The target is a DUF3888 domain-containing protein from Paenibacillus, possibly represented here by a single domain.

Target sequence: MLMLFLLPYIEERLPDIYEPLLTVTPMLYPYMAEVVEVRRANGFRGYSFKCTIEVVPTVGPHIPVGKDRFTFEISVKKVKVIGTQHLKDPDKDHFPPNYADVLR

Starting design, a 91-residue minibinder: NNNNGGGIFTDKQIALFLLTFLIAAQAKLQRILREVEKKKGRKLTAKERDKVASEFADKAHAAAAEIERLLRDEGDLERAQEVFHEAIYGN

Computed backbone of the complex, before any changes:
Amino acid sequence: MLMLFLLPYIEERLPDIYEPLLTVTPMLYPYMAEVVEVRRANGFRGYSFKCTIEVVPTVGPHIPVGKDRFTFEISVKKVKVIGTQHLKDPDKDHFPPNYADVLR
Amino acid sequence: NNNNGGGIFTDKQIALFLLTFLIAAQAKLQRILREVEKKKGRKLTAKERDKVASEFADKAHAAAAEIERLLRDEGDLERAQEVFHEAIYGN
């Protein structure tokens, strides 16, 4: 449930991150996404949380092409990505040859 | 308040539960806003949207506070889930 609501916010940022690396936009699957940090933000307007999601975007038959972290600020009124971190590029040396055309 | 009785759920577990609730509440707010616009036959102004959003947010925060109390102070997942369900899927 949580990932089903959060992944769309991540998906809209993938094209910009992967444009220099891939000829296609990679896909996200919920099982390849993980909450790596969650904490209550000490806000003055009620319940607010900061949450960091780490994802492994894929191409083709779920071939990993990277790793990214997205930090959210979440309240009843707003879900907002407030930070991004690109952690890994595709592993060109160990990439399946049948799918190498997606690499730039 | 109580340490030993509340030890059933960690702070992270409670935060994840509350986070899940807030996302569901945000989705419900978007449905409410669409329903209000449909009934009026026009888009809401920014002030109208903020009024609707604030009134719902007050109700959602009250539910979140009760959910947090049930999890932290009583360790009562079943009742916390009932409060969640009523707030999101109740009328």

The site on the target is largely hydrophobic. Its helical part includes L2, F5 and L6, while strands supply V35, V38, F49, I74 and V79, and loops supply Y47 and V76. Charged side chains come from R40, K77 and K78. The binder meets this surface with its first and second helices.

All structures and outcomes here are computed predictions, untested by experiment. Each design is compared with the current lead, which at first is the starting design.

## Position 84

What does F84->M do in the binder's third helix? It is predicted to be tolerated, and the starting design remains the current lead. Neither phenylalanine nor methionine makes lasting contact with the target, which probably explains why exchanging these hydrophobic side chains matters little.

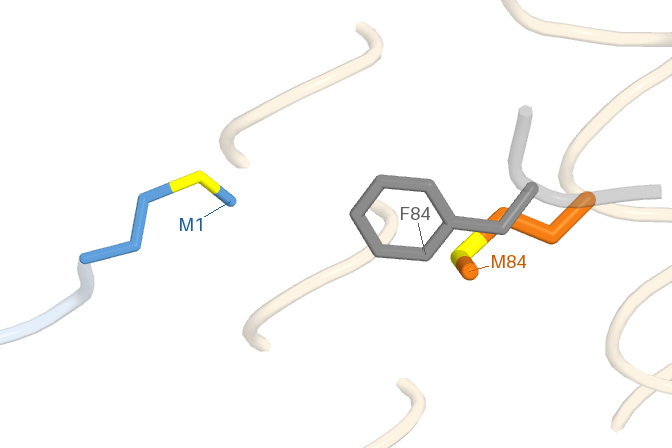
F84->M is shown with target M1, with the old side chain in gray, the new one in orange and the target residue in blue. Throughout, dashed lines are the polar contacts of just the one model drawn; the description keeps to bonds found in a majority of the models.

## Position 57

How does A57->L fare in the second helix? The design ranks worse and is set aside. Leucine touches target V76 and K77 as alanine does, but K77 loses its contact with binder A53 and its hydrogen bond with binder S54. The larger side chain may push the lysine away from these partners.

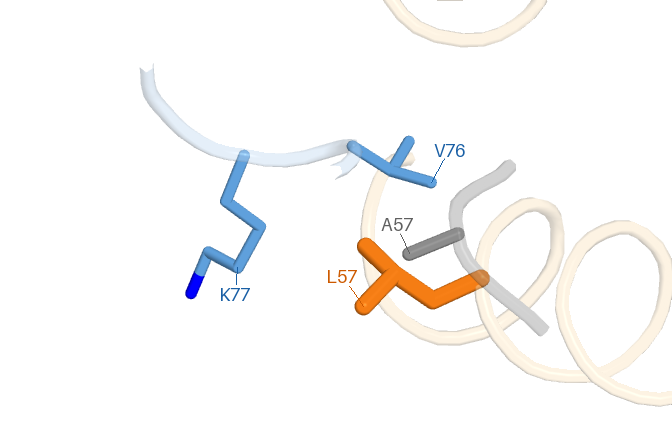
A57->L is shown with target V76 and K77.

## Position 19

What follows from L19->V in the first helix? This design ranks far better and becomes the current lead. Leucine lies against target L2, C51 and I74, whereas valine meets F49 and I74, and binder Q26 gains contact with target K78. Valine branches at the beta carbon, right beside the backbone, and that shape may fit this hydrophobic patch better.

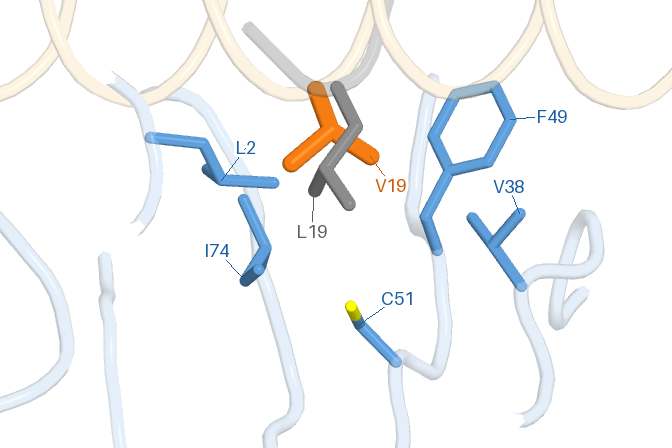
L19->V is shown with target L2, V38, F49, C51 and I74.

## Position 26

How does the model judge Q26->H, further along the first helix? The substitution is predicted to be advantageous and joins V19 in the current lead. Histidine keeps glutamine's contacts with target V76, K78 and V79 and adds a hydrogen bond to the backbone of V76. That bond plausibly helps secure the helix against the target loop.

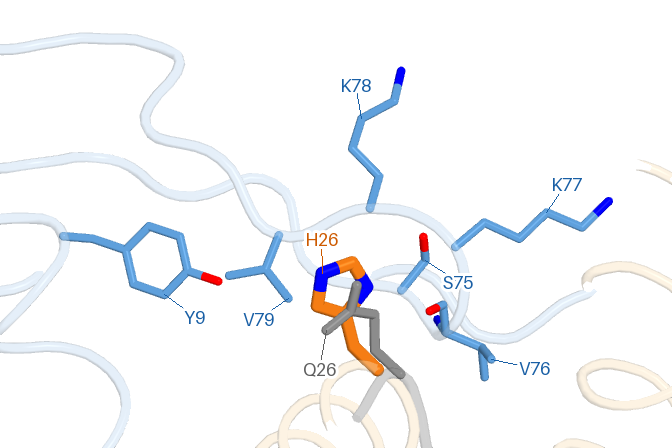
Q26->H is shown with target Y9 and the stretch from S75 to V79.

## Position 19 with isoleucine

Does V19->I change the ranking? It stays about level, so valine is retained. Isoleucine keeps target F49 and I74 and also reaches V38 and C51, while binder A15 and L16 lose touch with V38. Since isoleucine is as large as leucine but branches like valine, shape seems to matter more here than size.

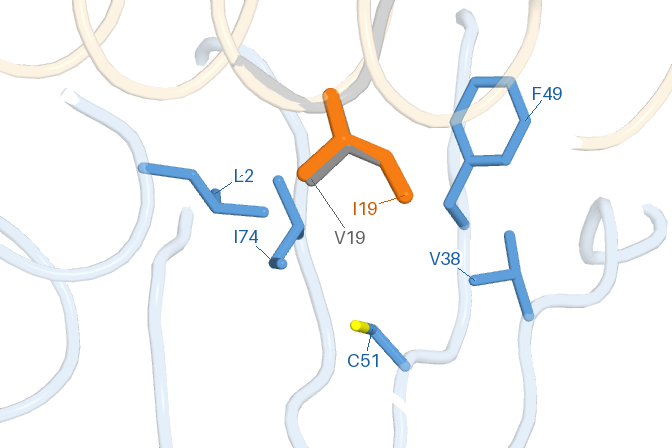
V19->I is shown with target L2, V38, F49, C51 and I74.

## Position 64

What is the effect of A64->V in the second helix? Valine is predicted to be tolerated, but is not carried forward. Like alanine, it rests against target Y47. Binder L22 and A65 lose their contacts with that tyrosine, including the hydrogen bond from the A65 backbone, and the contacts do not explain why this costs so little.

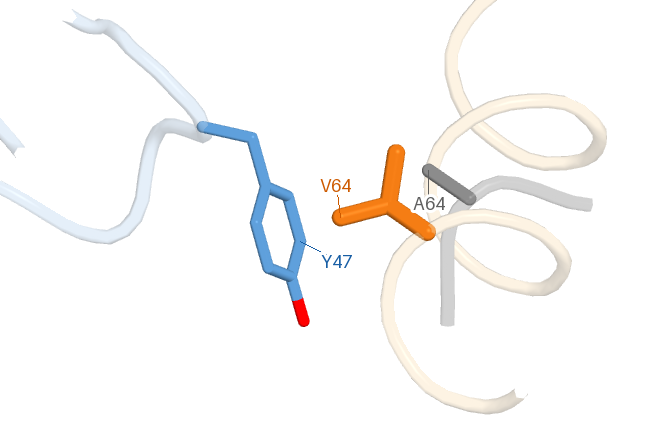
A64->V is shown with target Y47.

## Position 60

Where does A60->T, also in the second helix, leave the design? It ranks about the same, and the current lead stands. Threonine preserves the contact with target V76, perhaps through its methyl group. Elsewhere, binder I23 gains target L2 while binder A25 loses V76, changes that may offset each other.

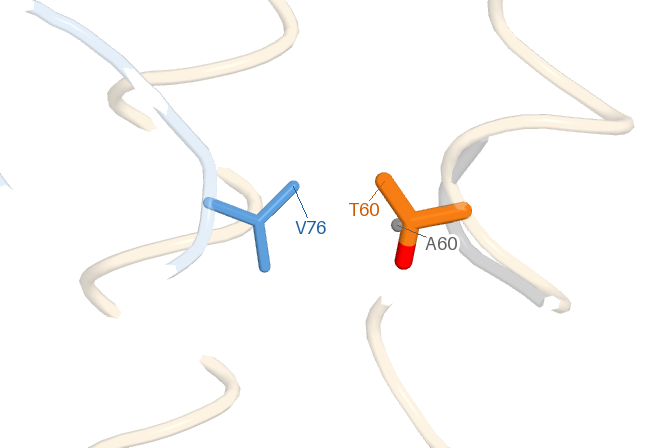
A60->T is shown with target V76.

## Position 22

What happens with L22->V in the first helix? By the model, the design is about as likely to bind, so leucine stays. Leucine touches target Y47 and F49, while valine keeps F49 and trades Y47 for I74, S75 and V76. Binder I23, L29 and A57 also gain contacts, showing that a longer set of contacts need not mean a better design.

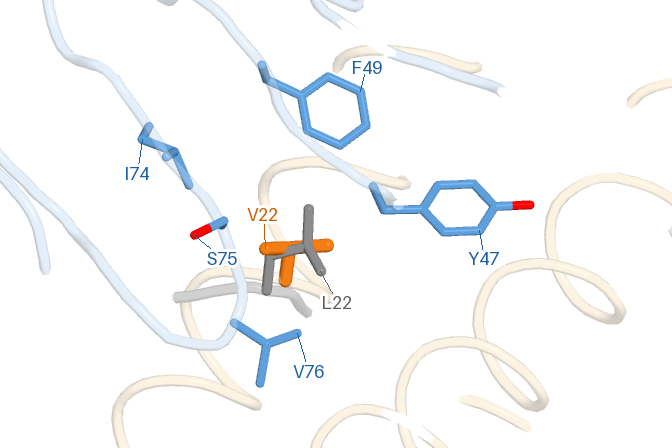
L22->V is shown with target Y47, F49, I74, S75 and V76.

## Position 26 with asparagine

How does H26->N compare with the current lead? The two rank alike, and histidine is kept. Asparagine no longer nestles against target V76 and K78, but retains the V79 contact and the hydrogen bond to the V76 backbone. This suggests that the bond matters more than the breadth of the histidine ring.

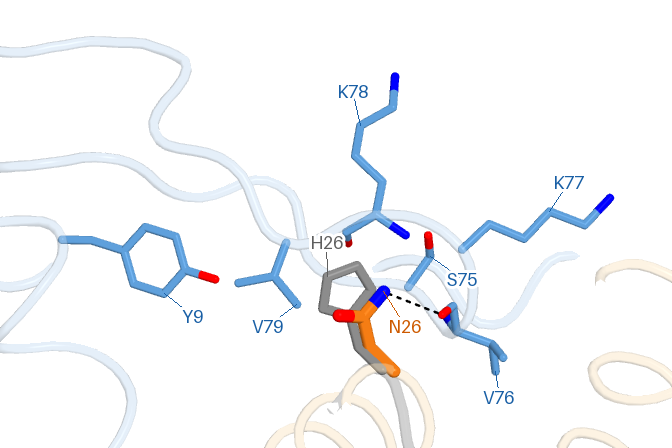
H26->N is shown with target Y9 and the stretch from S75 to V79.

## Position 60 with glutamate

What comes of introducing a charge with A60->E? The substitution is predicted to be tolerated, without displacing the current lead. Glutamate only grazes target V76, where alanine sits snugly. Binder L29 now reaches V76 and binder L22 reaches target S75, which may compensate.

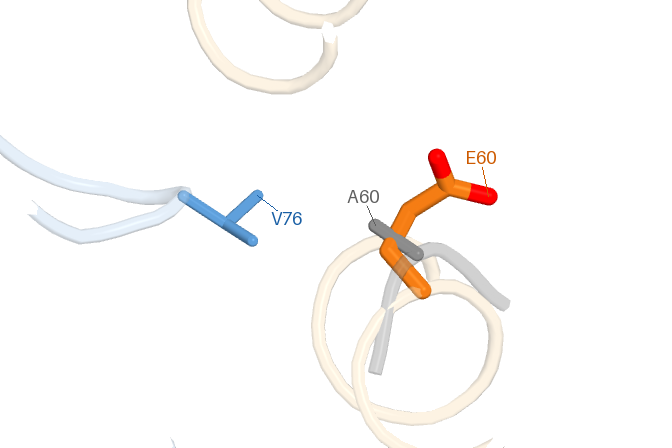
A60->E is shown with target V76.

## Position 56

Does F56->M in the second helix make a difference? The ranking hardly moves, and phenylalanine remains. Its ring leans on target V76, whereas methionine makes only glancing contact, and binder A60 loses V76 as well. These contacts appear to contribute little.

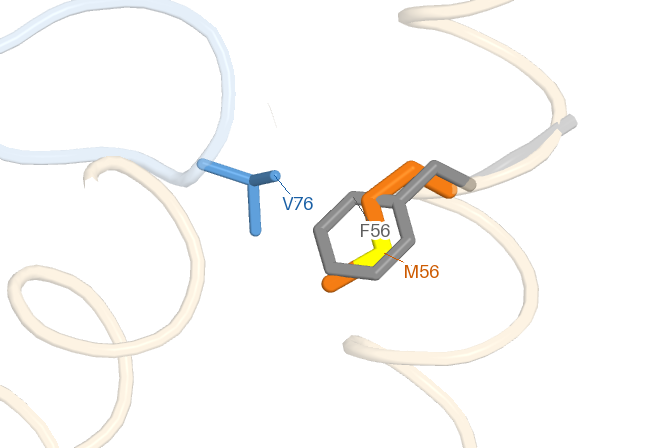
F56->M is shown with target V76.

## Position 56 with serine

What about a small polar residue, with F56->S? This too is predicted to be tolerated, leaving the current lead unchanged. Serine scarcely reaches target V76. Together with methionine, it suggests that the modelled interface needs neither an aromatic ring nor bulk at this position.

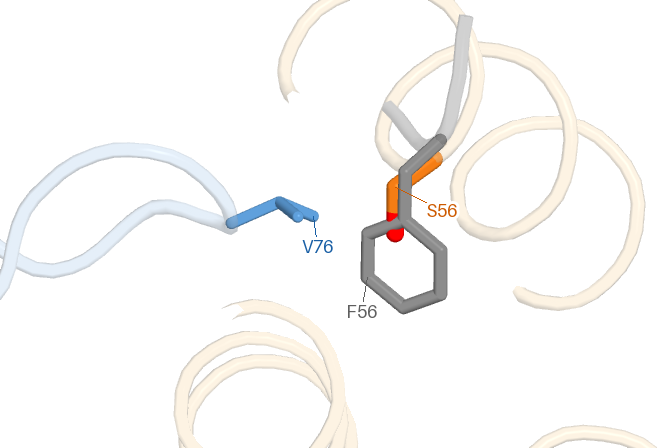
F56->S is shown with target V76.

## Position 16

How does L16->V fare in the first helix? It ranks on a par with the current lead and is not adopted. Leucine spans target V35 and V38, while the shorter valine just brushes V38. Close contact with this strand therefore seems dispensable at position 16.

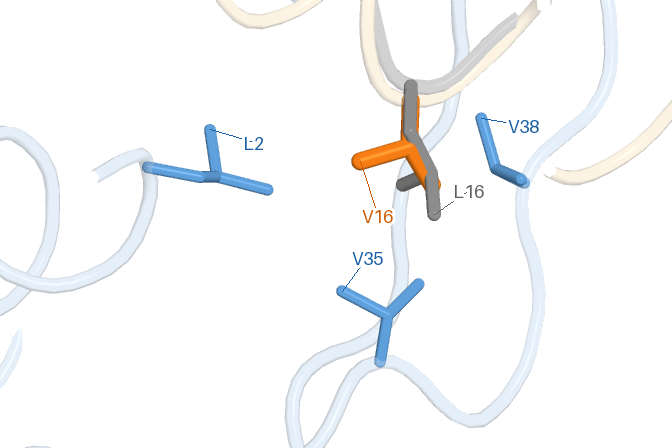
L16->V is shown with target L2, V35 and V38.

## Position 53

What does A53->L do in the second helix? The predicted effect is neutral, so alanine stays. Both side chains touch target K77, but with leucine, binder S54 loses its hydrogen bond to K77, and binder A25 and A57 lose target V76. The same bond disappears with A57->L, so its loss alone probably does not explain that design's lower rank.

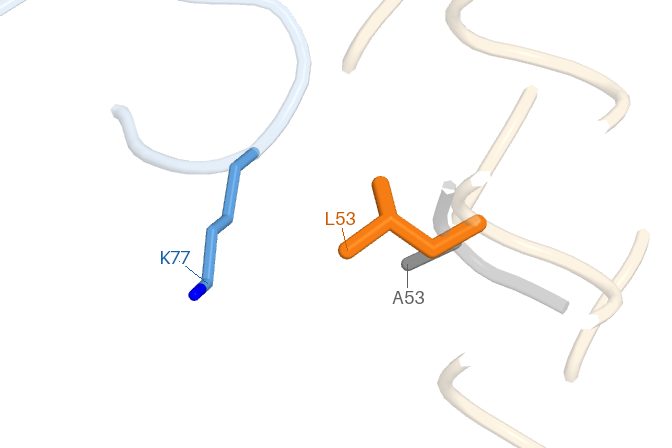
A53->L is shown with target K77.

## Position 26 with methionine

How does the design respond to H26->M? It is less likely to bind, by the model, and the current lead keeps histidine. Methionine holds on to target V76, K78 and V79 and adds F5, but its side chain cannot make histidine's hydrogen bond to the V76 backbone. That bond is the likely distinction: histidine and asparagine form it, while glutamine and methionine lack it and rank below histidine.

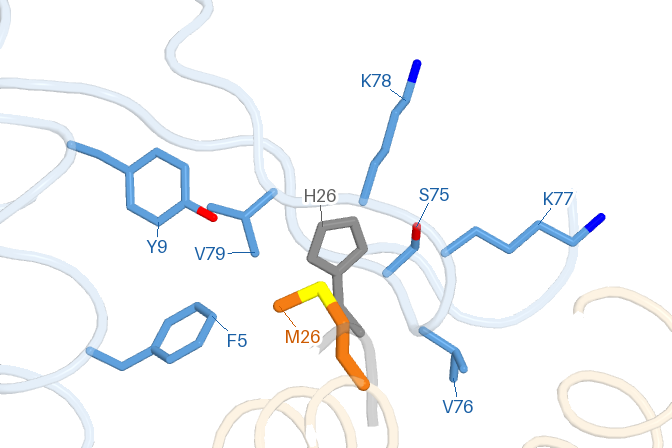
H26->M is shown with target F5, Y9 and the stretch from S75 to V79.

## Position 23

What results from I23->L in the first helix? The design ranks better and takes over as the current lead. Leucine keeps isoleucine's contacts with target F5, L6 and I74 and extends to L2 and V79. Binder V19 also gains target L2, and binder A57 gains target K77. The two side chains are the same size, so branching further from the backbone probably lets leucine fill this hydrophobic space better.

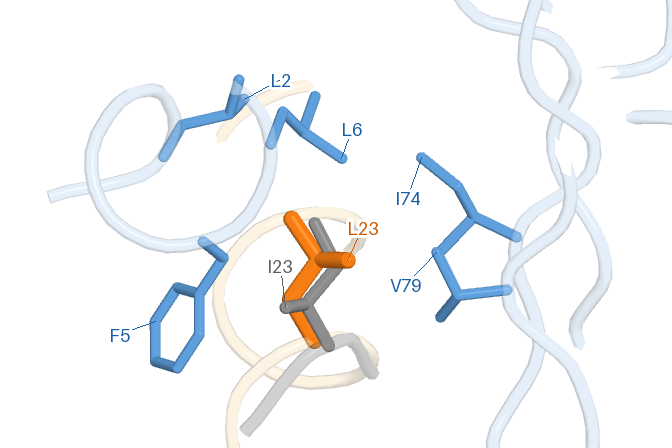
I23->L is shown with target L2, F5, L6, I74 and V79.

## What the predictions favor

The best design overall carries L19->V/I23->L/Q26->H. It ranks far better than the starting design, and its interface is predicted with confidence.

Final sequence: NNNNGGGIFTDKQIALFLVTFLLAAHAKLQRILREVEKKKGRKLTAKERDKVASEFADKAHAAAAEIERLLRDEGDLERAQEVFHEAIYGN

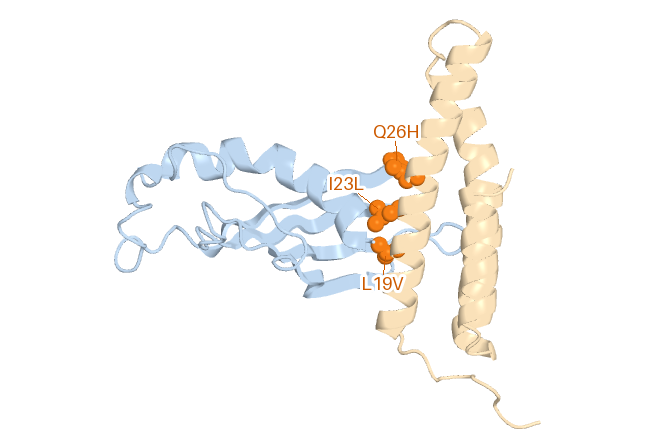
The whole final complex is shown with the target in pale blue, the binder in pale orange and the side chains that differ from the start as orange spheres.

The predictions favor a first helix whose hydrophobic side chains match the shape of the patch around target L2, F5, L6, F49 and I74. That means beta-branched valine or isoleucine at binder position 19, and leucine at 23. At 26 they favor a polar side chain that hydrogen bonds to the target V76 backbone, as histidine and asparagine do.

In the second helix, small alanine is preferred to leucine at 57. The modelled interface also has salt bridges from binder D50 to target K77 and from binder E68 to target R40, with E68 hydrogen bonding to target Y47, although no substitution tests these binder residues. Binder positions 16, 22, 53, 56, 60, 64 and 84 accept the alternatives tried, with no clear gain.

The choices to avoid, by these predictions, are leucine at 19, added bulk at 57, and a side chain at 26 that gives up the backbone hydrogen bond, even if it offers more hydrophobic contact.